Side-chain choices in a minibinder against phosphoglycolate phosphatase

The target was a phosphoglycolate phosphatase from an unclassified member of the Acidobacteriota, an enzyme that removes phosphate from 2-phosphoglycolate; the sequence shown may be one domain of it.

Target sequence: MTPLIVFDLDGTLVDSRLDLAGSANALLAERGQAPLSVDRVVGMVGEGARVLVGRVLAAAGTPAEGSTLDEALARFLAIYDQHLVDHTQVYPGIREAIESLDRHAALAILTNKPGHHTTRLLDALDLRAPFAEVIGGDTRWPRKPDPSSLRHLMASAGATPDTTIMVGDSPVDRDAARQARARFCLAAYGFGHVPLDARDGMLVAADSRDVQAVLLAALGIA

The starting binder was a minibinder of 86 residues.

Starting binder sequence: MLSEEAKKRLEAQKKSLIKNIEAAEEPLSDDEMRLFASFGVKEIDLAGFSDEEIEEDIKELKKQKNKMSAYLVESLEAVLEKRKKQ

Folding the sequences together gives this model.
Amino acid sequence: MTPLIVFDLDGTLVDSRLDLAGSANALLAERGQAPLSVDRVVGMVGEGARVLVGRVLAAAGTPAEGSTLDEALARFLAIYDQHLVDHTQVYPGIREAIESLDRHAALAILTNKPGHHTTRLLDALDLRAPFAEVIGGDTRWPRKPDPSSLRHLMASAGATPDTTIMVGDSPVDRDAARQARARFCLAAYGFGHVPLDARDGMLVAADSRDVQAVLLAALGIA
Amino acid sequence: MLSEEAKKRLEAQKKSLIKNIEAAEEPLSDDEMRLFASFGVKEIDLAGFSDEEIEEDIKELKKQKNKMSAYLVESLEAVLEKRKKQ
């Protein structure tokens, strides 16, 4: 059995906080609305772009749904397309971690980020090659925390739940892992906030530079 | 040369951006204002504006006494500098 490690993208492999927050606030500016702080916008990330835009508009006092939300989402995606890698970088230590882990496990990406932006981001950062499969948020499977995509990745890799580690920064990643009965490693350096009292029994990478060591140990290699 | 219609839209976009930033519910840091200014300038789509038109906008913004205008100037100056290297 080959172990499988599945990574979230935003807040786990890449620090996209400034480009996401900048794009959300550019959307608000187009609509005549006051901006939100970077930290507020980042706190809304993780459940896909439509949920993010809905939360941003609600926080700005102009909640939207239906076709109005769809139009705002389309504008956000067009703005973000122009800023995708303006500030976004791979977290420190992550490239080294991926290179090392690739020798010991199959690697995959599972993100609620739209597939088009996911592909372009990975290409621009030269990060695509080691991942056997990349699943974005607009595939046929439901988005995280639904476990269907994670179960698909396990089947494709020939992995079992106890040989699979989901790595992510937010509750949707943890919940997808729990439902698939896979192991979970919290990227505590990322965007999401998992309270300390909710971290029982999980692996934790407190800094992105710790990811390699934490995951190698979890695989029984170091 | 841009139409008078396009010039009016540019002025409206700049004024709206400054007004919206000043209306922020919570104080924004200097880094946040710089970030949002750079996104705002890129969204204005300056490709159709000459260097001289951008320089005139910079002169008008420098007359204003607020941080957001200063950060818009920084962003517009960066556009001009990039054009010189092309």
């Amino acid at each position: 059995m080959t172990p499988l490690i599945v990574f979230d993208l935003d807040g786990t492999l890449v620090d996209s906080r400034l480009d996401l927050a900048g794009s959300a606030n550019a959307l608000l500016a187009e609509r005549g609305q006051a901006p939100l702080s970077v930290d507020r916008v980042v706190g809304m990330v993780g459940e896909g772009a439509r949920v993010l835009v809905g939360r941003v508009l609600a926080a700005a006092g102009t909640p939207a749904e239906g076709s109005t939300l769809d139009e705002a989402l389309a504008r956000f995606l067009a703005i973000y397309d122009q800023h995708l890698v303006d500030h976004t970088q791979v977290y420190p230590g992550i490239r080294e971690a991926i290179e090392s882990l690739d020798r010991h496990a199959a690697l995959a990406i599972l993100t609620n980020k739209p597939g088009h932006h996911t592909t372009r981001l990975l290409d621009a950062l030269d990060l695509r090659a080691p991942f056997a499969e990349v699943i974005g948020g607009d595939t046929r499977w439901p988005r995280k925390p639904d476990p269907s995509s994670l179960r698909h990745l396990m089947a494709s890799a020939g992995a079992t739940p106890d040989t699979t580690i989901m790595v992510g920064d937010s509750p949707v990643d943890r919940d997808a892992a729990r439902q698939a009965r896979a192991r979970f490693c919290l990227a505590a350096y990322g965007f999401g906030h998992v309270p300390l009292d909710a971290r029982d029994g999980m692996l934790v990478a407190a800094d992105s530079r710790d990811v390699q060591a934490v995951l190698l140990a979890a695989l029984g290699i170091a | 040369m841009l139409s008078e219609e396009a010039k009016k839209r540019l002025e409206a976009q700049k004024k709206s951006l400054i007004k919206n930033i000043e209306a922020a519910e919570e104080p924004l840091s200097d880094d946040e204002m710089r970030l949002f200014a750079s996104f705002g300038v890129k969204e204005i789509d300056l490709a159709g504006f000459s260097d001289e038109e951008i320089e005139e906008d910079i002169k008008e913004l420098k007359k204003q006494k607020n941080k957001m205008s200063a950060y818009l100037v920084e962003s517009l100056e960066a556009v001009l500098e990039k054009r010189k290297k092309q």

Every structure and every effect described here was calculated, not measured in a laboratory.

The site on the target combined helix surfaces (including Leu18, Asp19, Gly22, Asn25, Ala29, Glu30 and Val38) with a loop running from Gly32 to Ser37, plus His83 and His87. The binder met it with two helices and the loop between them. On its second helix, Leu35, Phe36 and Phe39 supplied the greasy and aromatic surface, while Glu32 hydrogen-bonded to the backbone of the target's Val38. On its first helix, Asn20 hydrogen-bonded to the backbone of the target's Ala29. Each round below was compared with the baseline, meaning the best design up to that point.

The first round combined two substitutions, A24G/F39W. The binder's Ala24, in the loop, rested against the target's Pro35. Phe39, on helix 2, sat among the target's Asp19, Gly22, Ser23 and His83. The pair was computed to be strongly unfavorable, and the baseline stayed as it was. The model could not place either new residue reliably, so no new contacts can be described. Tryptophan is larger than phenylalanine and may not have fitted the space at 39, but the glycine was changed too, so the blame cannot be assigned.

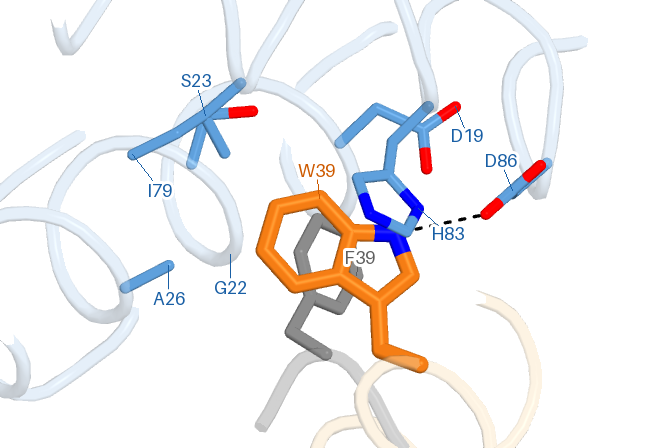
Close-up of F39W, with the old side chain in gray, the new one in orange, and the target's Asp19, Gly22, Ser23 and His83 among the residues in blue. In every panel, a dashed line is a polar contact in that particular model; the text follows the consensus of the predictions, so the two can differ.

The next round was A23V/A24I. The binder's Ala23, near the end of helix 1, only grazed the target's Ala34, and Ala24 again lay against Pro35. The predicted effect was neutral, and the baseline was kept. Ile24 reached both Ala34 and Pro35, while Val23 had no lasting contact. Elsewhere the binder's Gln13 gained contacts with the target's Ala26, Ala29 and Glu30, but Asn20 lost its hydrogen bond to Ala29. The additional hydrophobic contact probably added little overall.

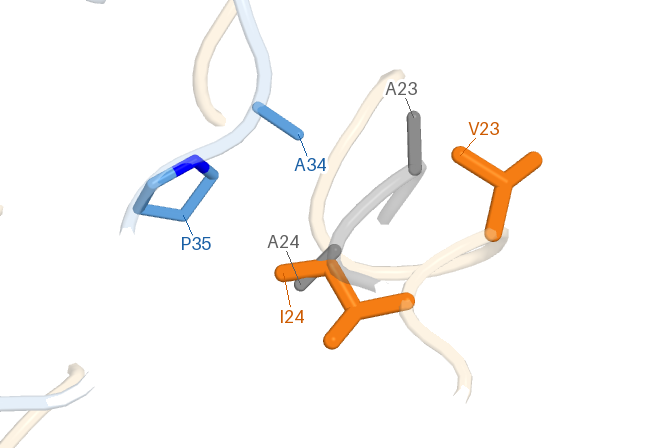
Close-up of A23V and A24I beside the target's Ala34 and Pro35.

Then came a single substitution, L2K, near the binder's start, where Leu2 had no lasting contact with the target. The modelled interaction got stronger, and L2K joined the baseline. Lys2 did not touch the target either. The binder's Arg9 now lay against the target's Glu30 and Arg75, while Asn20 again lost its bond to Ala29. The contacts do not show how Lys2 brought about the gain.

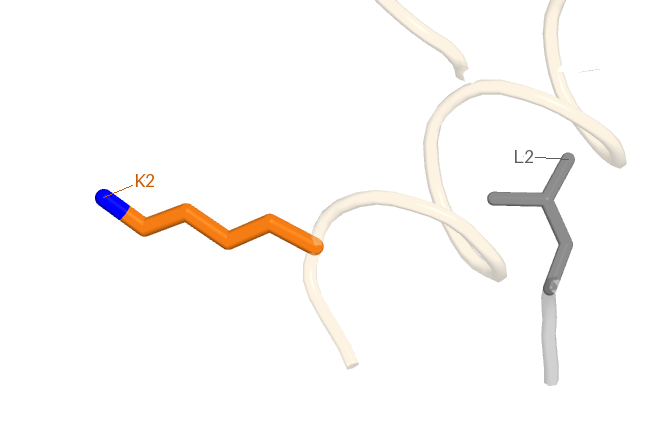
Close-up of L2K, with the old binder laid onto the new pose and no target residue near enough to be drawn.

The following round tested I21A on helix 1, where the binder's Ile21 just brushed the target's Pro35. The predicted effect was again neutral, and the baseline did not change. Ala21 brushed Pro35 in the same slight way, although the backbone of the binder's Phe39 lost a hydrogen bond to the target's His83. With so little contact at 21 to begin with, trimming the side chain probably cost little.

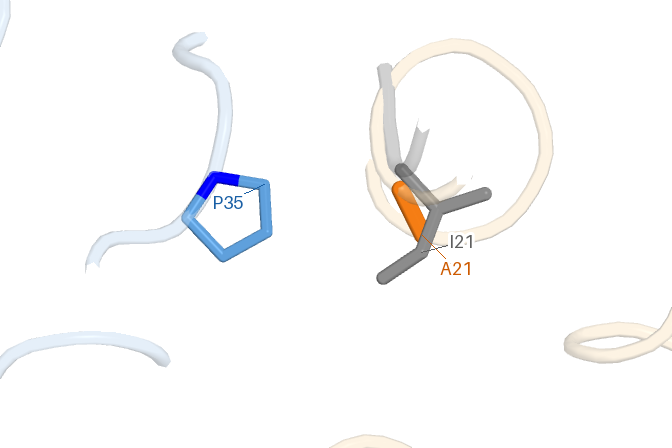
Close-up of I21A beside the target's Pro35.

I21A returned in the next round, now paired with L10Y. The binder's Leu10, also on helix 1, had no lasting contact with the target. The pair was computed to be favorable, and both substitutions were carried forward. Tyr10 made no steady contact, and Ala21 still only skimmed Pro35. Because I21A alone had made no difference, the gain seems to depend on Tyr10, alone or together with Ala21, though the contacts do not show how.

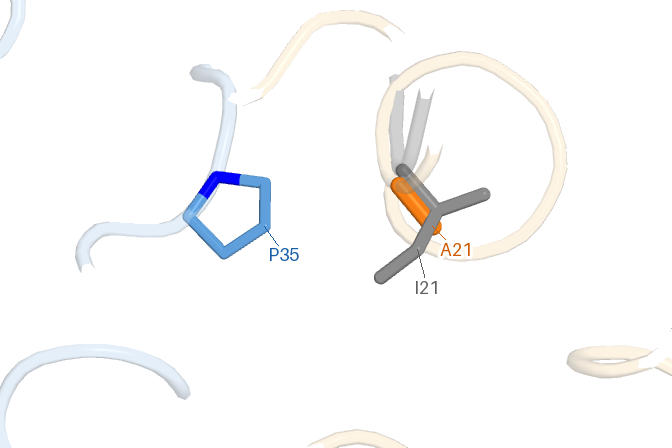
Close-up of I21A, made together with L10Y, beside the target's Pro35.

S29T/G40V followed. The binder's Ser29, in the loop, had no steady target contact, and Gly40, on helix 2, came only marginally close to the target's His83. The modelled interaction got stronger, and both substitutions entered the baseline. Neither Thr29 nor Val40 touched the target steadily. Instead, the binder's Gln13 now hydrogen-bonded to the target's Glu30 and to the backbone of Ala26. Those polar contacts may have contributed, but the round does not separate the two substitutions.

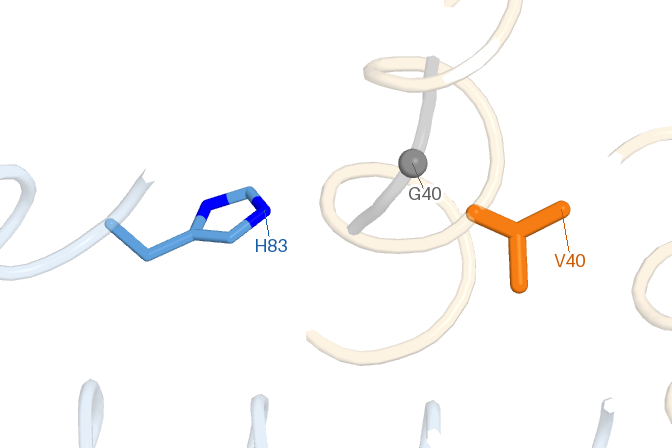
Close-up of G40V near the target's His83.

The next pair was F36M/K42N, both on helix 2. The binder's Phe36 was in contact with the target's Gly22, Asn25, Pro35 and Val38, and Lys42 lay along His83. The modelled interaction got weaker, and the baseline held. Met36 kept Asn25 and Pro35 but lost Gly22 and Val38, while Asn42 gained a hydrogen bond to His83. Losing the flat aromatic ring at 36 is a likely cause, though K42N may have contributed.

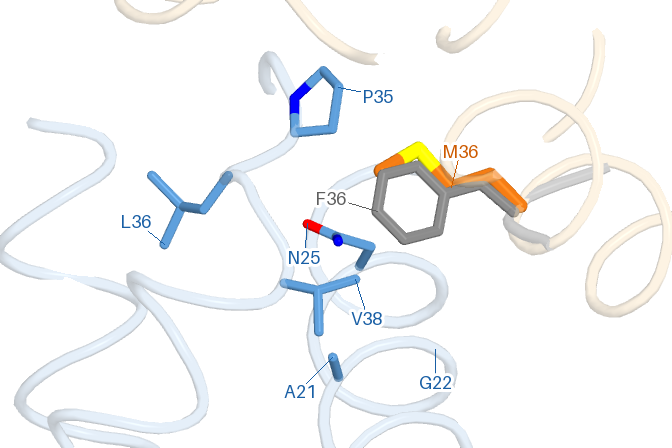
Close-up of F36M among target residues including Gly22, Asn25, Pro35 and Val38.

Position 36 changed again in Q13Y/F36W. The binder's Gln13, on helix 1, touched the target's Ala29 and Glu30 and hydrogen-bonded to Glu30 and to the backbone of Ala26. The predicted effect was strongly negative, so neither change was kept. Tyr13 retained the bond to Glu30 but lost the one to Ala26's backbone. Trp36, like Met36 before it, kept Asn25 and Pro35 and lost Gly22 and Val38. The bulkier ring may have fitted this spot poorly, but Q13Y could share the blame.

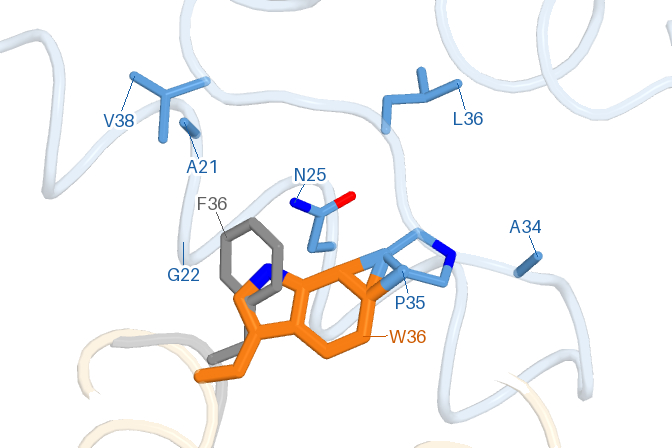
Close-up of F36W among target residues including Gly22, Asn25, Pro35 and Val38.

R9E/L35M was next. The binder's Arg9, on helix 1, lay against the target's Arg75 despite their matching charges, and Leu35, on helix 2, touched Leu18 and His87. This pair was computed to be highly unfavorable, and the baseline was unchanged. Glu9 ended up near the target's Glu30, and Met35 exchanged His87 for Gly22. Repulsion between the two glutamates is a plausible cause, but L35M was not tested separately.

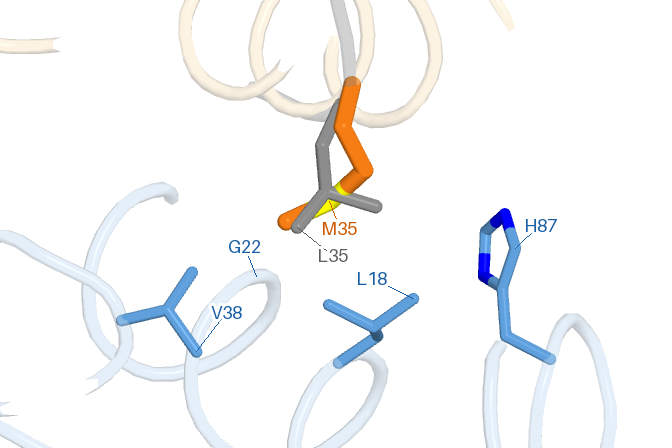
Close-up of L35M beside target residues including Leu18, Gly22 and His87.

Position 9 was then changed by itself, with R9H replacing the arginine beside the target's Arg75. The computed strength was essentially level with the baseline, which was retained. His9 touched both Glu30 and Arg75, while Gln13 gave up its hydrogen bond to Ala26's backbone for simple contact with that residue. Histidine probably kept enough surface here to stand in for arginine.

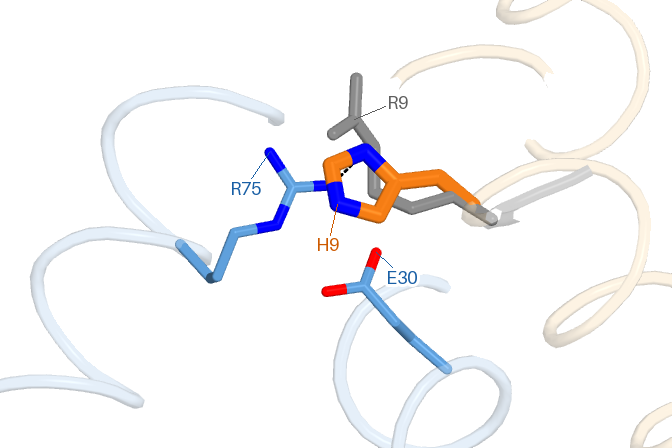
Close-up of R9H beside the target's Glu30 and Arg75.

A21V/F39N came next. The binder's Ala21 skimmed the target's Pro35, and Phe39 still sat among Asp19, Gly22, Ser23 and His83. The predicted effect was negative, and the baseline stood. Val21 came no closer to Pro35. Asn39 hydrogen-bonded to the backbone of Gly22 and stayed near His83, but lost Asp19 and Ser23. One new polar bond probably could not replace the broad aromatic surface of phenylalanine, though A21V was changed as well.

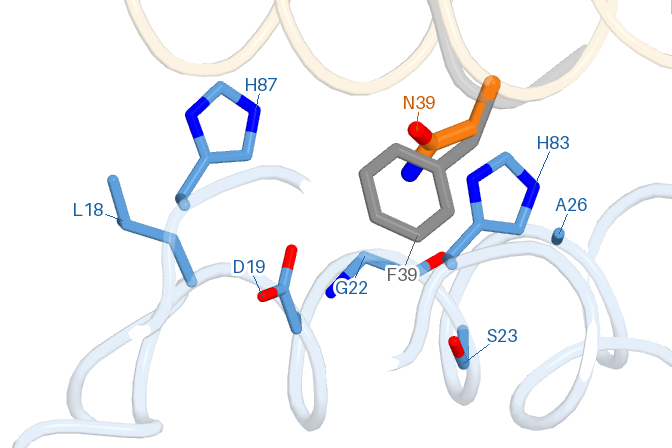
Close-up of F39N among target residues including Asp19, Gly22, Ser23 and His83.

Two helix 1 positions changed in Q13M/N20Q. Gln13 had its bonds to the target's Glu30 and to Ala26's backbone; Asn20 hydrogen-bonded to the backbone of Gly32 and lay against Gln33 and Ala34. No real change was predicted, and the baseline was kept. Met13 lost both hydrogen bonds but touched Ala26, Ala29 and Glu30, while Gln20 reproduced every contact of Asn20. At 13, hydrophobic contact may have made up for the missing bonds.

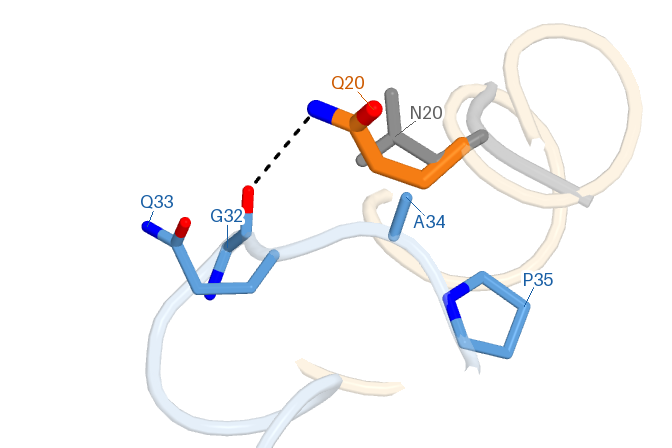
Close-up of N20Q beside the target's Gly32, Gln33, Ala34 and Pro35.

R9A/E32R paired Arg9 with Glu32 on helix 2, which touched the target's Ser37 and Val38 and hydrogen-bonded to Val38's backbone. The modelled interaction got much weaker, and the baseline remained. Neither new residue could be placed dependably, so their contacts are unknown. Replacing an acidic side chain with a basic one at 32 may have removed a useful bond, but R9A could also have mattered.

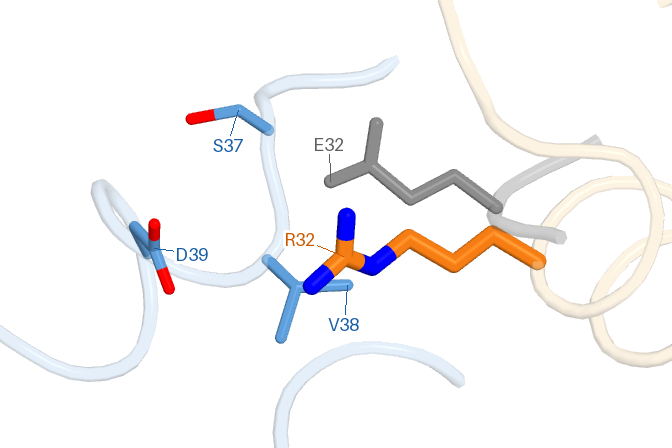
Close-up of E32R near the target's Ser37, Val38 and Asp39.

Q13D/L28F changed Gln13 again, along with the binder's Leu28, a loop residue resting against the target's Pro35. The pair was computed to be unfavorable, and the baseline was left alone. Phe28 extended its contact to Leu36 and Ser37. Asp13, however, lost the bond to Ala26's backbone and sat near the target's Glu30, and Ser16 lost its contacts with Ala29. Like charges at 13 and Glu30 offer a likely reason, although L28F cannot be ruled out.

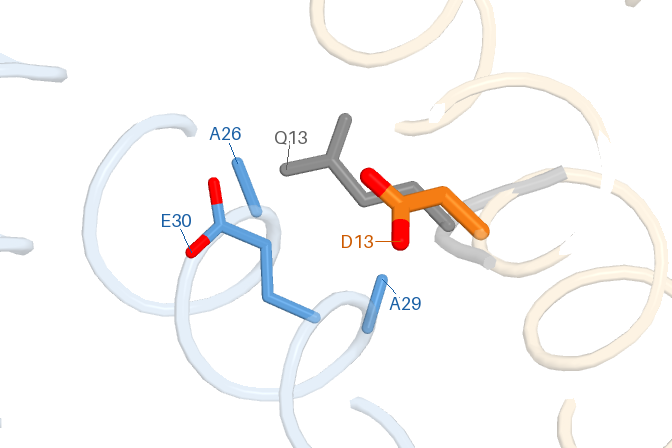
Close-up of Q13D beside the target's Ala26, Ala29 and Glu30.

In R9Y/A21W, two aromatic residues replaced Arg9, beside the target's Arg75, and Ala21, at the edge of Pro35. The predicted effect was negative, and the baseline did not move. Tyr9 made only fleeting contact with Arg75, and Trp21 gained no firmer hold on Pro35. The added bulk apparently bought little useful contact, but the two effects cannot be separated.

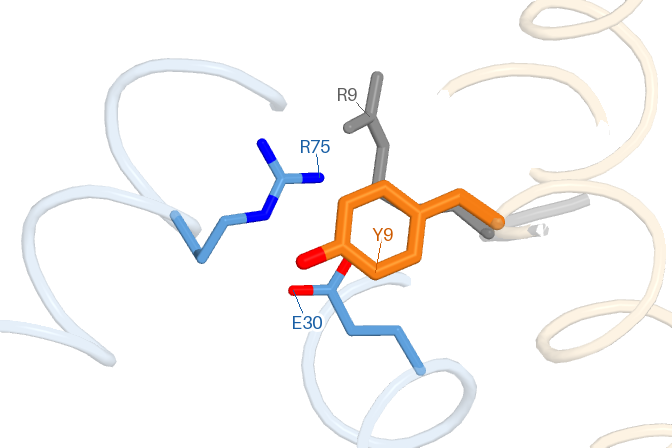
Close-up of R9Y beside the target's Glu30 and Arg75.

N20Y was tried alone, replacing the asparagine that was bonded to Gly32's backbone and lay against Gln33 and Ala34. The computed result was about even, so the baseline stayed. Tyr20 lost that bond but touched Gln33, Ala34 and Pro35. The wider aromatic contact may have balanced the lost bond, along with other small losses such as the salt bridge between the binder's Glu25 and the target's Arg40.

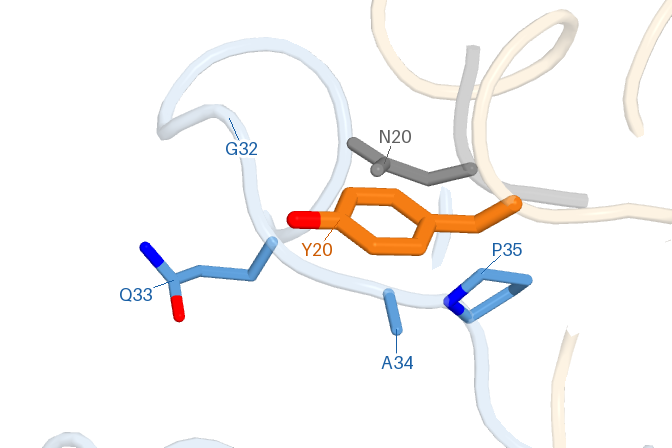
Close-up of N20Y beside the target's Gly32, Gln33, Ala34 and Pro35.

The overall best design was therefore the one reached with S29T/G40V. It carried L2K, L10Y, I21A, S29T and G40V, and its predicted binding was far stronger than that of the starting design.

Final binder sequence: MKSEEAKKRYEAQKKSLIKNAEAAEEPLTDDEMRLFASFVVKEIDLAGFSDEEIEEDIKELKKQKNKMSAYLVESLEAVLEKRKKQ

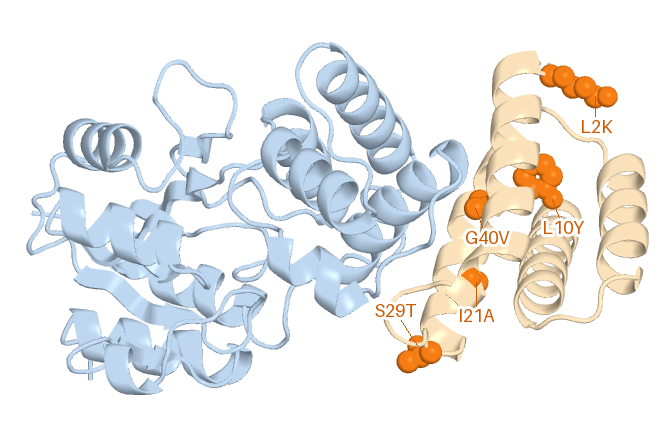
The whole final complex, with the target in pale blue, the binder in pale orange, and the side chains that differ from the start as orange spheres.

Taken together, the predictions favor a binder that sets an aromatic and hydrophobic face against the target's helices and surrounds it with well-matched polar contacts. Phenylalanine is the best choice tried at 36 and 39: methionine and tryptophan at 36, and tryptophan and asparagine at 39, all came in weaker designs, though always with a second change. Leucine at 35 and glutamate at 32 are worth keeping, on the thinner evidence of one paired round each.

On helix 1, position 13 faces the target's Glu30, so a neutral side chain that can reach Ala26 and Ala29 suits it. Glutamine served well and methionine was tolerated, while aspartate is best avoided. Position 9 accepted arginine or histidine; glutamate, alanine and tyrosine there all accompanied losses. Position 20 was forgiving, with asparagine, glutamine and tyrosine giving similar predictions. Position 21 gained nothing visible from bulk, so a small residue is enough.

Finally, all the predicted gains came from rounds whose new side chains made no steady contact with the target. Positions outside the interface are therefore worth exploring, even when the model cannot say why they help.